# Mutations in a nanobody designed against RecX

The target is the regulatory protein RecX from Marinagarivorans algicola, a member of a family known for modulating the recombinase RecA. The site is a mostly helical surface, with short loop segments, that mixes charged side chains with tyrosines and aliphatic residues.

Target sequence: MNDELTEPSELYRWLYHKGIELLARREHGRSELQTKLQQKLTAHKRLKGEMAGPVNVAMTQALDKLEYYDYLNDERFVQAYVNSRINKGYGINRIQQELKQKGLADQLIDRHLSARDDGPLEDSMIYRTWYKKFRILAQEPKDRAKQQRFLLYRGFSHHEVSRLFDYLKSV

Starting nanobody sequence: QVQLVESGGGLVQPGGRLRLSCAASGFTSRRPAVQWYRQSPGTERELVAAIAGKGDPTDYGDSVKGRFTISRDNAKTTVYLEMNSLKPEDTATYYCSARAGSQSYWGRGTQVTVSS

Predicted starting complex, target first:
Amino acid sequence: MNDELTEPSELYRWLYHKGIELLARREHGRSELQTKLQQKLTAHKRLKGEMAGPVNVAMTQALDKLEYYDYLNDERFVQAYVNSRINKGYGINRIQQELKQKGLADQLIDRHLSARDDGPLEDSMIYRTWYKKFRILAQEPKDRAKQQRFLLYRGFSHHEVSRLFDYLKSV
Amino acid sequence: QVQLVESGGGLVQPGGRLRLSCAASGFTSRRPAVQWYRQSPGTERELVAAIAGKGDPTDYGDSVKGRFTISRDNAKTTVYLEMNSLKPEDTATYYCSARAGSQSYWGRGTQVTVSS
Repeated sequence: MNDELTEPSELYRWLYHKGIELLARREHGRSELQTKLQQKLTAHKRLKGEMAGPVNVAMTQALDKLEYYDYLNDERFVQAYVNSRINKGYGINRIQQELKQKGLADQLIDRHLSARDDGPLEDSMIYRTWYKKFRILAQEPKDRAKQQRFLLYRGFSHHEVSRLFDYLKSV
Repeated sequence: QVQLVESGGGLVQPGGRLRLSCAASGFTSRRPAVQWYRQSPGTERELVAAIAGKGDPTDYGDSVKGRFTISRDNAKTTVYLEMNSLKPEDTATYYCSARAGSQSYWGRGTQVTVSS
């Protein structure tokens, strides 16, 4: 880098301001935001031509500044995402898979997913999801299998489903 | 309930001044990041100014830098946009925006018209 380090580059300012705009709409993880900013930059080049400056340096500088000022925060994104998906009735396996696909670090994901299954079964995520959809445990094997497949699709484990069904038979 | 209410828009002559207010209520954060946008008919919304929650750093769109100032009041519930040296091209509906949790909130907007 040269004396332009005392003046923000046009490319850096553009990326930083686009980052503010994207983050104003919702939380993002760092990897997801980088991908979106690259996509917007590519579209901008098609319409307006190339902006000066090395892209990788400007991108890193913009993302680092967004993190420094707390516009961007991976932990805040994970917390918000997990809470939203739980409220929609998804299990931990699916939420973990979705967050990994978004490029979040495994230890961050695991920290926000741990110990969520330790409470009484009637307060569990799987019970609430099952009750909302079915209300009554199916008696016929084919229909019970349908209930199980739904819960597995939502990301609950076989163990969770078995534990739930055993509980439901006892009440 | 989260609300953003803009005020302070109006008709002003070129070279004039206006002060916009964005009153925030119902936010769990006492210092949410707040942005001002503007939009003219037939155009996309344009970032005008931003004030971050951490440390209150400010950022401005190139077309308004040096003429506009964003600030936050002492109670941290109102964000201002001081607009000086207004030009006809500053004519637009001005919106403030902030996030509460995963949700983005917008005010209804306030009209600024710069015309002789």

Residues are numbered sequentially along each chain, without an antibody numbering scheme. All structures and outcomes here are predictions from a structural model, plausible but not verified by experiment.

In the starting design, the binder's CDR1 and CDR2 loops rest against target Y16, I20, Y69 and Y71, and its framework residue L47 meets target E21. CDR3 lies along the target segment from L23 to E27. Each variant is built on the running best, initially this design, and compared with it.

## Variant 1: D59T + R99Y

Together, D59T in CDR2 and R99Y in CDR3 give a large predicted loss. In the starting design, binder D59 packs against target Y16 and hydrogen-bonds to it. Binder R99 lies against target L23, R26 and E27, with a hydrogen bond to the L23 backbone and a salt bridge to E27.

The variant cannot be placed reliably on the target, so its contacts are unknown. Tyrosine cannot keep the salt bridge and threonine may not reach Y16, but this pair does not separate the two effects. Neither mutation is kept.

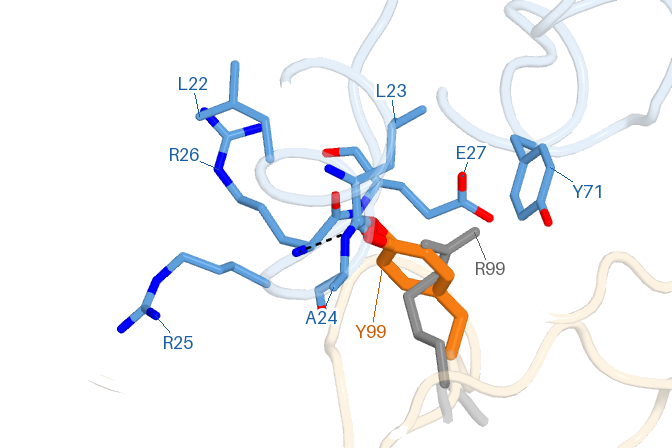
Binder R99Y is shown near target L23, R26, E27 and Y71, with the old side chain in gray, the new one in orange and target residues in blue. Each close-up shows one of several predicted models, with close polar atoms joined by dashes; a bond that most other predictions lack is treated as absent in the text.

## Variant 2: S102N

The CDR3 mutation S102N is predicted to stabilize the complex. Binder S102 only grazes target A80, whereas N102 packs against R26 and A80 and forms a hydrogen bond with the E27 backbone. The longer amide side chain probably spans a gap that serine cannot.

Nearby, binder S104 loses its hydrogen bond to the backbone of target A24, a cost the new contacts apparently outweigh. This variant becomes the running best.

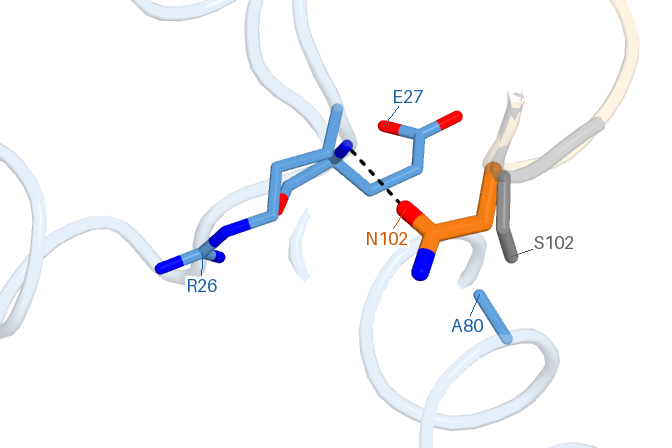
Binder S102N is shown with target R26, E27 and A80.

## Variant 3: N102Y

A predicted loss follows from N102Y at the same CDR3 position. The tyrosine keeps contact with target R26 and A80 and extends to F77, Y81 and S84, while binder R99 gains a hydrogen bond to the backbone of target Y71. However, the bond from position 102 to the target E27 backbone disappears.

Broader packing thus seems to be worth less here than a well-placed polar group. The binder retains N102.

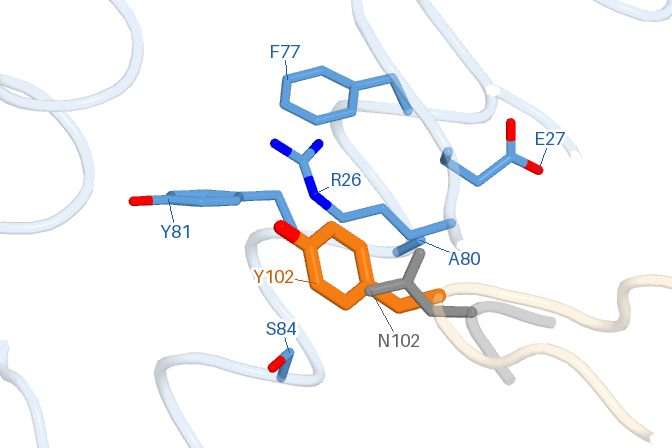
Binder N102Y is shown with target R26, E27, F77, A80, Y81 and S84.

## Variant 4: Q35L

In CDR1, Q35L is predicted to destabilize the complex severely. Binder Q35 rests on target I20, and the leucine variant has no dependable modelled arrangement. Leucine would ordinarily suit an isoleucine neighbour, so this contact does not explain the result. Q35 stays.

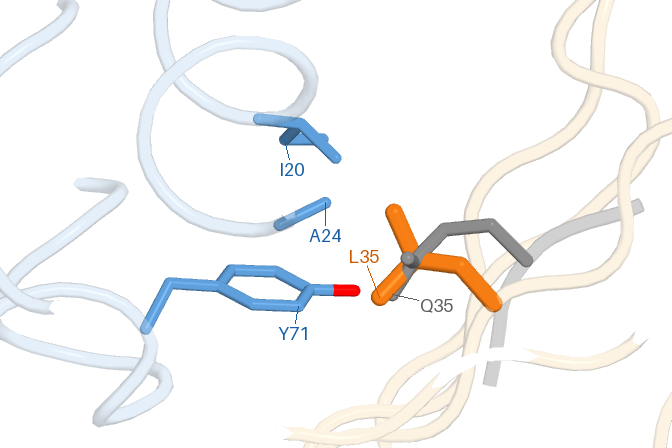
Binder Q35L appears beside target I20, A24 and Y71.

## Variant 5: P57Y + R99S

Combining P57Y in CDR2 with R99S in CDR3 produces a large predicted loss. In the running best, binder P57 sits against target Y69 and binder R99 pairs with target E27. The model leaves the variant's position uncertain.

Serine has neither the reach nor the charge of arginine, while replacing proline adds bulk and releases a backbone constraint. Either change could be responsible, and both are dropped.

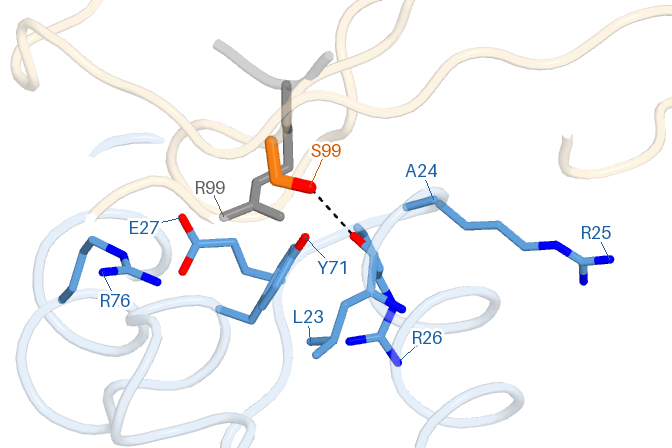
Binder R99S is shown among target residues including L23, R26, E27 and R76.

## Variant 6: R99W

On its own, R99W is predicted to destabilize the complex greatly. Binder R99 lies close to the like charge of target R76, so a neutral replacement could in principle relieve some repulsion. Yet no reliable complex emerges with tryptophan.

The salt bridge to target E27 and the hydrogen bond to the L23 backbone probably matter more than that repulsion, and a rigid indole may also fit poorly. The running best is unchanged.

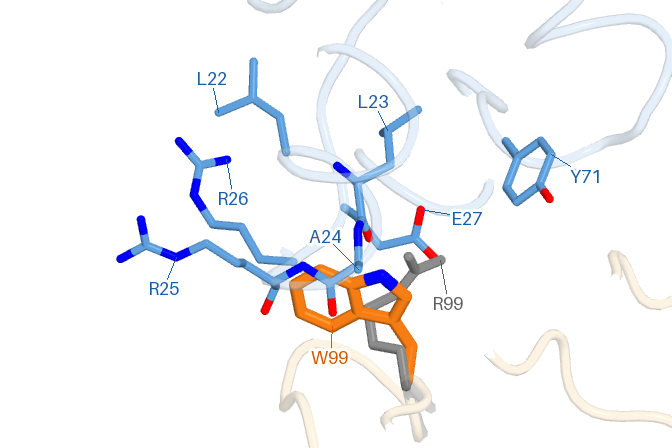
Binder R99W, laid onto the earlier design's pose, is shown with target L22 through E27 and Y71.

## Variant 7: R99Y

R99Y, now without a change at position 59, gives a large predicted loss. The tyrosine's contacts cannot be assigned with confidence, but this mutation alone is enough to undermine the modelled interface.

Its hydroxyl can donate a hydrogen bond but offers target E27 no countercharge. Every replacement of binder R99 so far is consistent with a need for a long, positive side chain, and arginine is retained.

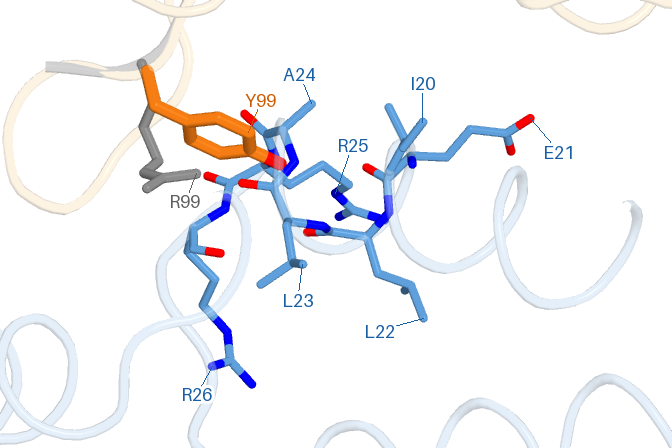
Binder R99Y, superimposed on the earlier design's pose, is shown with target I20 through R26.

## Variant 8: I51Y + D59L

The CDR2 pair I51Y + D59L is predicted to destabilize the complex substantially. Binder I51 makes only marginal contact with target Y71, while binder D59 hydrogen-bonds to target Y16. After the mutations, no binding orientation is well supported.

Leucine cannot make that hydrogen bond, and a tyrosine at position 51 might disturb the nanobody's own packing. Their shares of the loss are unresolved, and neither is carried forward.

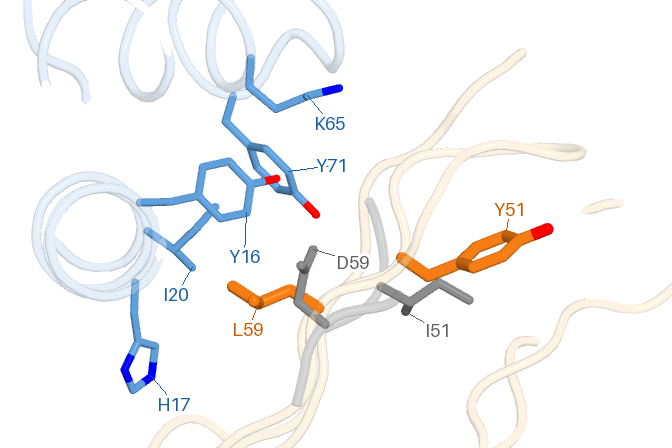
Binder I51Y + D59L is shown with target Y16, H17, I20, K65 and Y71.

## Variant 9: R99S + N102D

A large predicted loss accompanies R99S + N102D in CDR3. Both original residues engage target E27, binder R99 through a salt bridge and binder N102 through a hydrogen bond to its backbone. The new side chains have no trustworthy placement.

Removing a positive charge and adding a negative one near this glutamate could turn attraction into repulsion, although the effect of N102D alone is unknown. Both mutations are discarded.

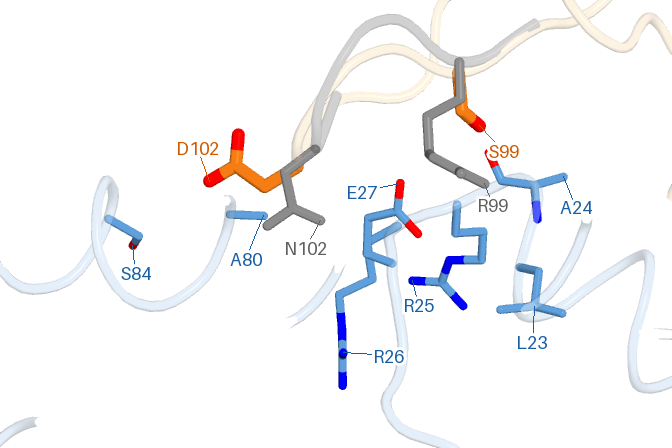
Binder R99S + N102D, laid onto the earlier design's pose, is shown with target L23 through E27, A80 and S84.

## Variant 10: A52E

The CDR2 mutation A52E is predicted to destabilize the complex sharply. Binder A52 packs against target Y71, and the model does not settle on a bound arrangement for E52. A methyl group suits close contact with an aromatic ring, whereas glutamate probably crowds the spot or partly buries a charge. Alanine is kept.

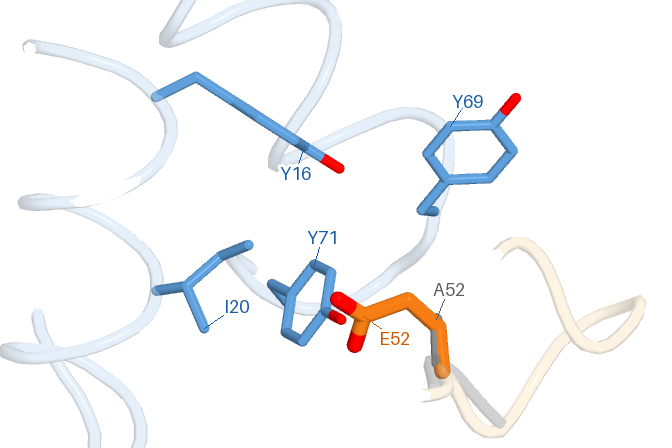
Binder A52E, overlaid on the earlier design's pose, is shown with target Y16, I20, Y69 and Y71.

## Variant 11: K54T

K54T, also in CDR2, brings a large predicted loss. Binder K54 lies along target Y69 and D70 and hydrogen-bonds to the Y68 backbone. The variant's interface is too uncertain to describe, but short, branched threonine is unlikely to cover the same span as lysine. The running best keeps K54.

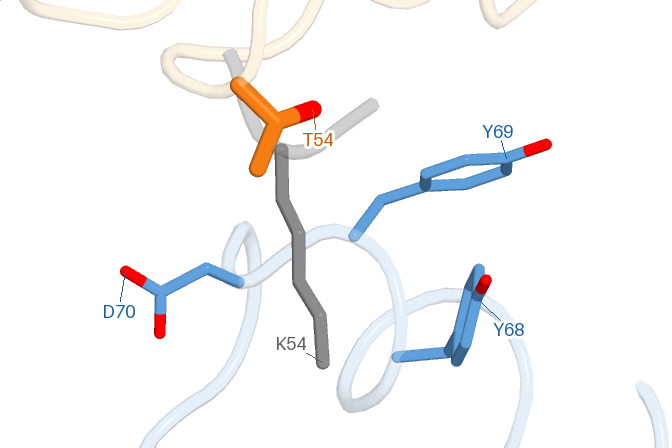
Binder K54T appears with target Y68, Y69 and D70.

## Variant 12: D59M + S104F

With D59M in CDR2 and S104F in CDR3, the predicted loss is large. Beforehand, binder D59 hydrogen-bonds to target Y16 and binder S104 rests against target R25. Afterwards, the nanobody lacks a credible position on the target.

Both mutations replace small polar residues with larger hydrophobic ones, and neither is kept. The loss resembles those of the other D59 variants, but each includes a second mutation, so the aspartate's importance remains an inference.

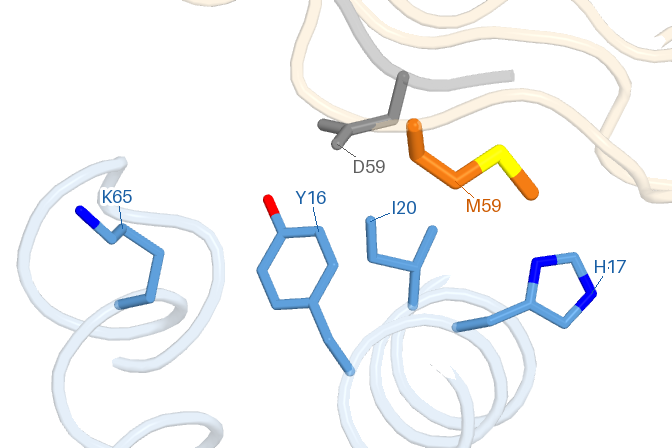
Binder D59M is shown with target Y16, H17, I20 and K65.

## Variant 13: K54P

K54P is predicted to destabilize the complex strongly. Nothing reliable can be said of the proline's contacts, but it has no donor to replace the lysine's hydrogen bond to the target Y68 backbone, and it may distort CDR2. Taken with K54T, this suggests that the position needs length and flexibility. Lysine again stays.

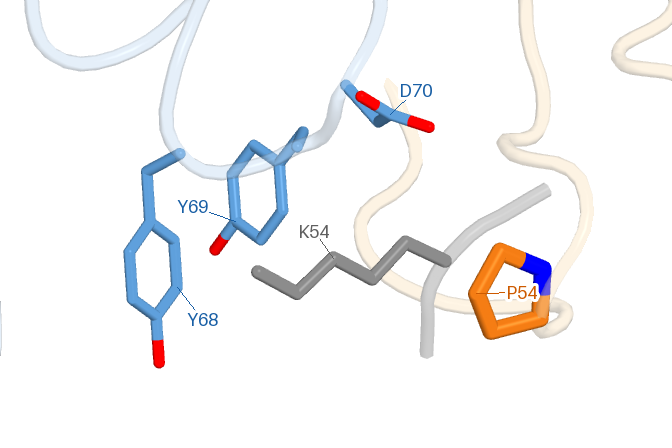
Binder K54P, laid onto the earlier design's pose, is shown with target Y68, Y69 and D70.

## Variant 14: S104G

In CDR3, S104G yields a predicted gain. Where binder S104 packs against target R25, G104 forms a backbone-to-backbone hydrogen bond with it. Binder R99 also gains packing against target A24.

Glycine has no side chain and allows a wider range of backbone angles, which may let the loop lie closer to the target's main chain. S104G joins S102N in the running best.

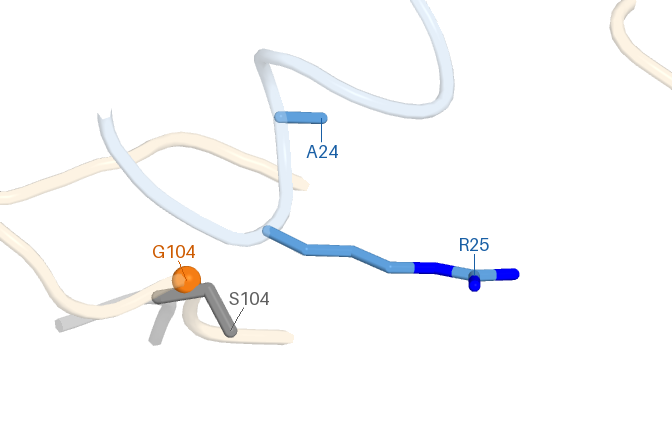
Binder S104G is shown with target A24 and R25.

## Variant 15: T58A + Q103T

T58A in CDR2 and Q103T in CDR3 are together predicted to stabilize the complex. Binder position 58 has no persistent target contact as either threonine or alanine, and position 103 only brushes target R25 before and after. The contacts therefore do not explain the gain, and neither mutation can be credited alone. Both are carried forward.

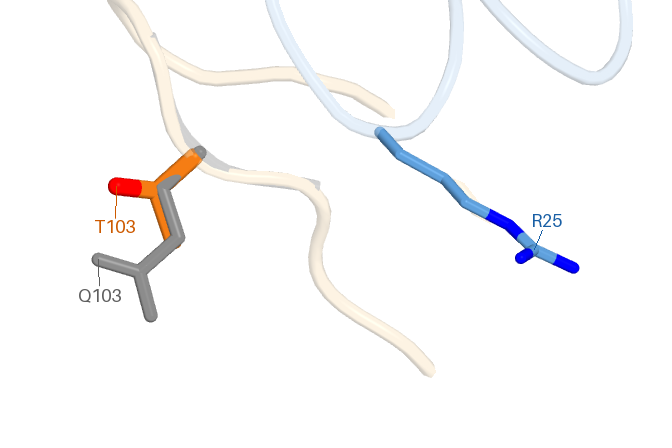
Binder Q103T is shown beside target R25.

## The final design: T58A + S102N + Q103T + S104G

Variant 15 is the best design overall, with a large predicted gain over the start. Confidence in its modelled interface is moderate.

Final nanobody sequence: QVQLVESGGGLVQPGGRLRLSCAASGFTSRRPAVQWYRQSPGTERELVAAIAGKGDPADYGDSVKGRFTISRDNAKTTVYLEMNSLKPEDTATYYCSARAGNTGYWGRGTQVTVSS

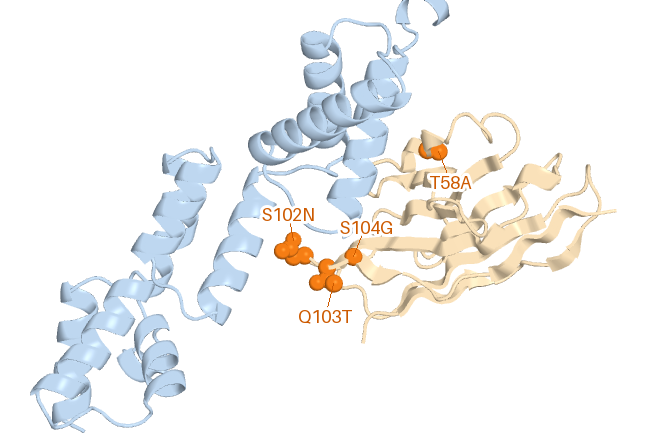
The whole final complex is shown with the target in pale blue, the binder in pale orange and the side chains that differ from the start as orange spheres.

## What the predictions favor against RecX

Along target L23 to E27, the predictions favor a CDR3 that hydrogen-bonds to the backbone. Binder R99 supplies a long, positive side chain that reaches both the L23 backbone and the E27 carboxylate. Position 102 does better with asparagine's amide than with serine or tyrosine, and glycine at 104 permits main-chain pairing with target R25.

Around target Y68 to Y71, they favor a small residue at binder position 52 and a long, flexible hydrogen-bond donor such as lysine at 54. Beside target I20, binder Q35 is preferred to leucine. Keeping binder P57 and D59 is prudent, though neither is tested alone. In the final model, P57 packs against target Y69, while D59 contacts target Y16 and forms a salt bridge with K65. The binder's framework residue D62 likewise pairs with target R13.

The changes to avoid are aromatic rings at binder positions 99 and 102, glutamate at 52, and short or rigid residues at 54. At this site, the predictions generally favor preserving well-placed polar contacts over trading them for hydrophobic bulk.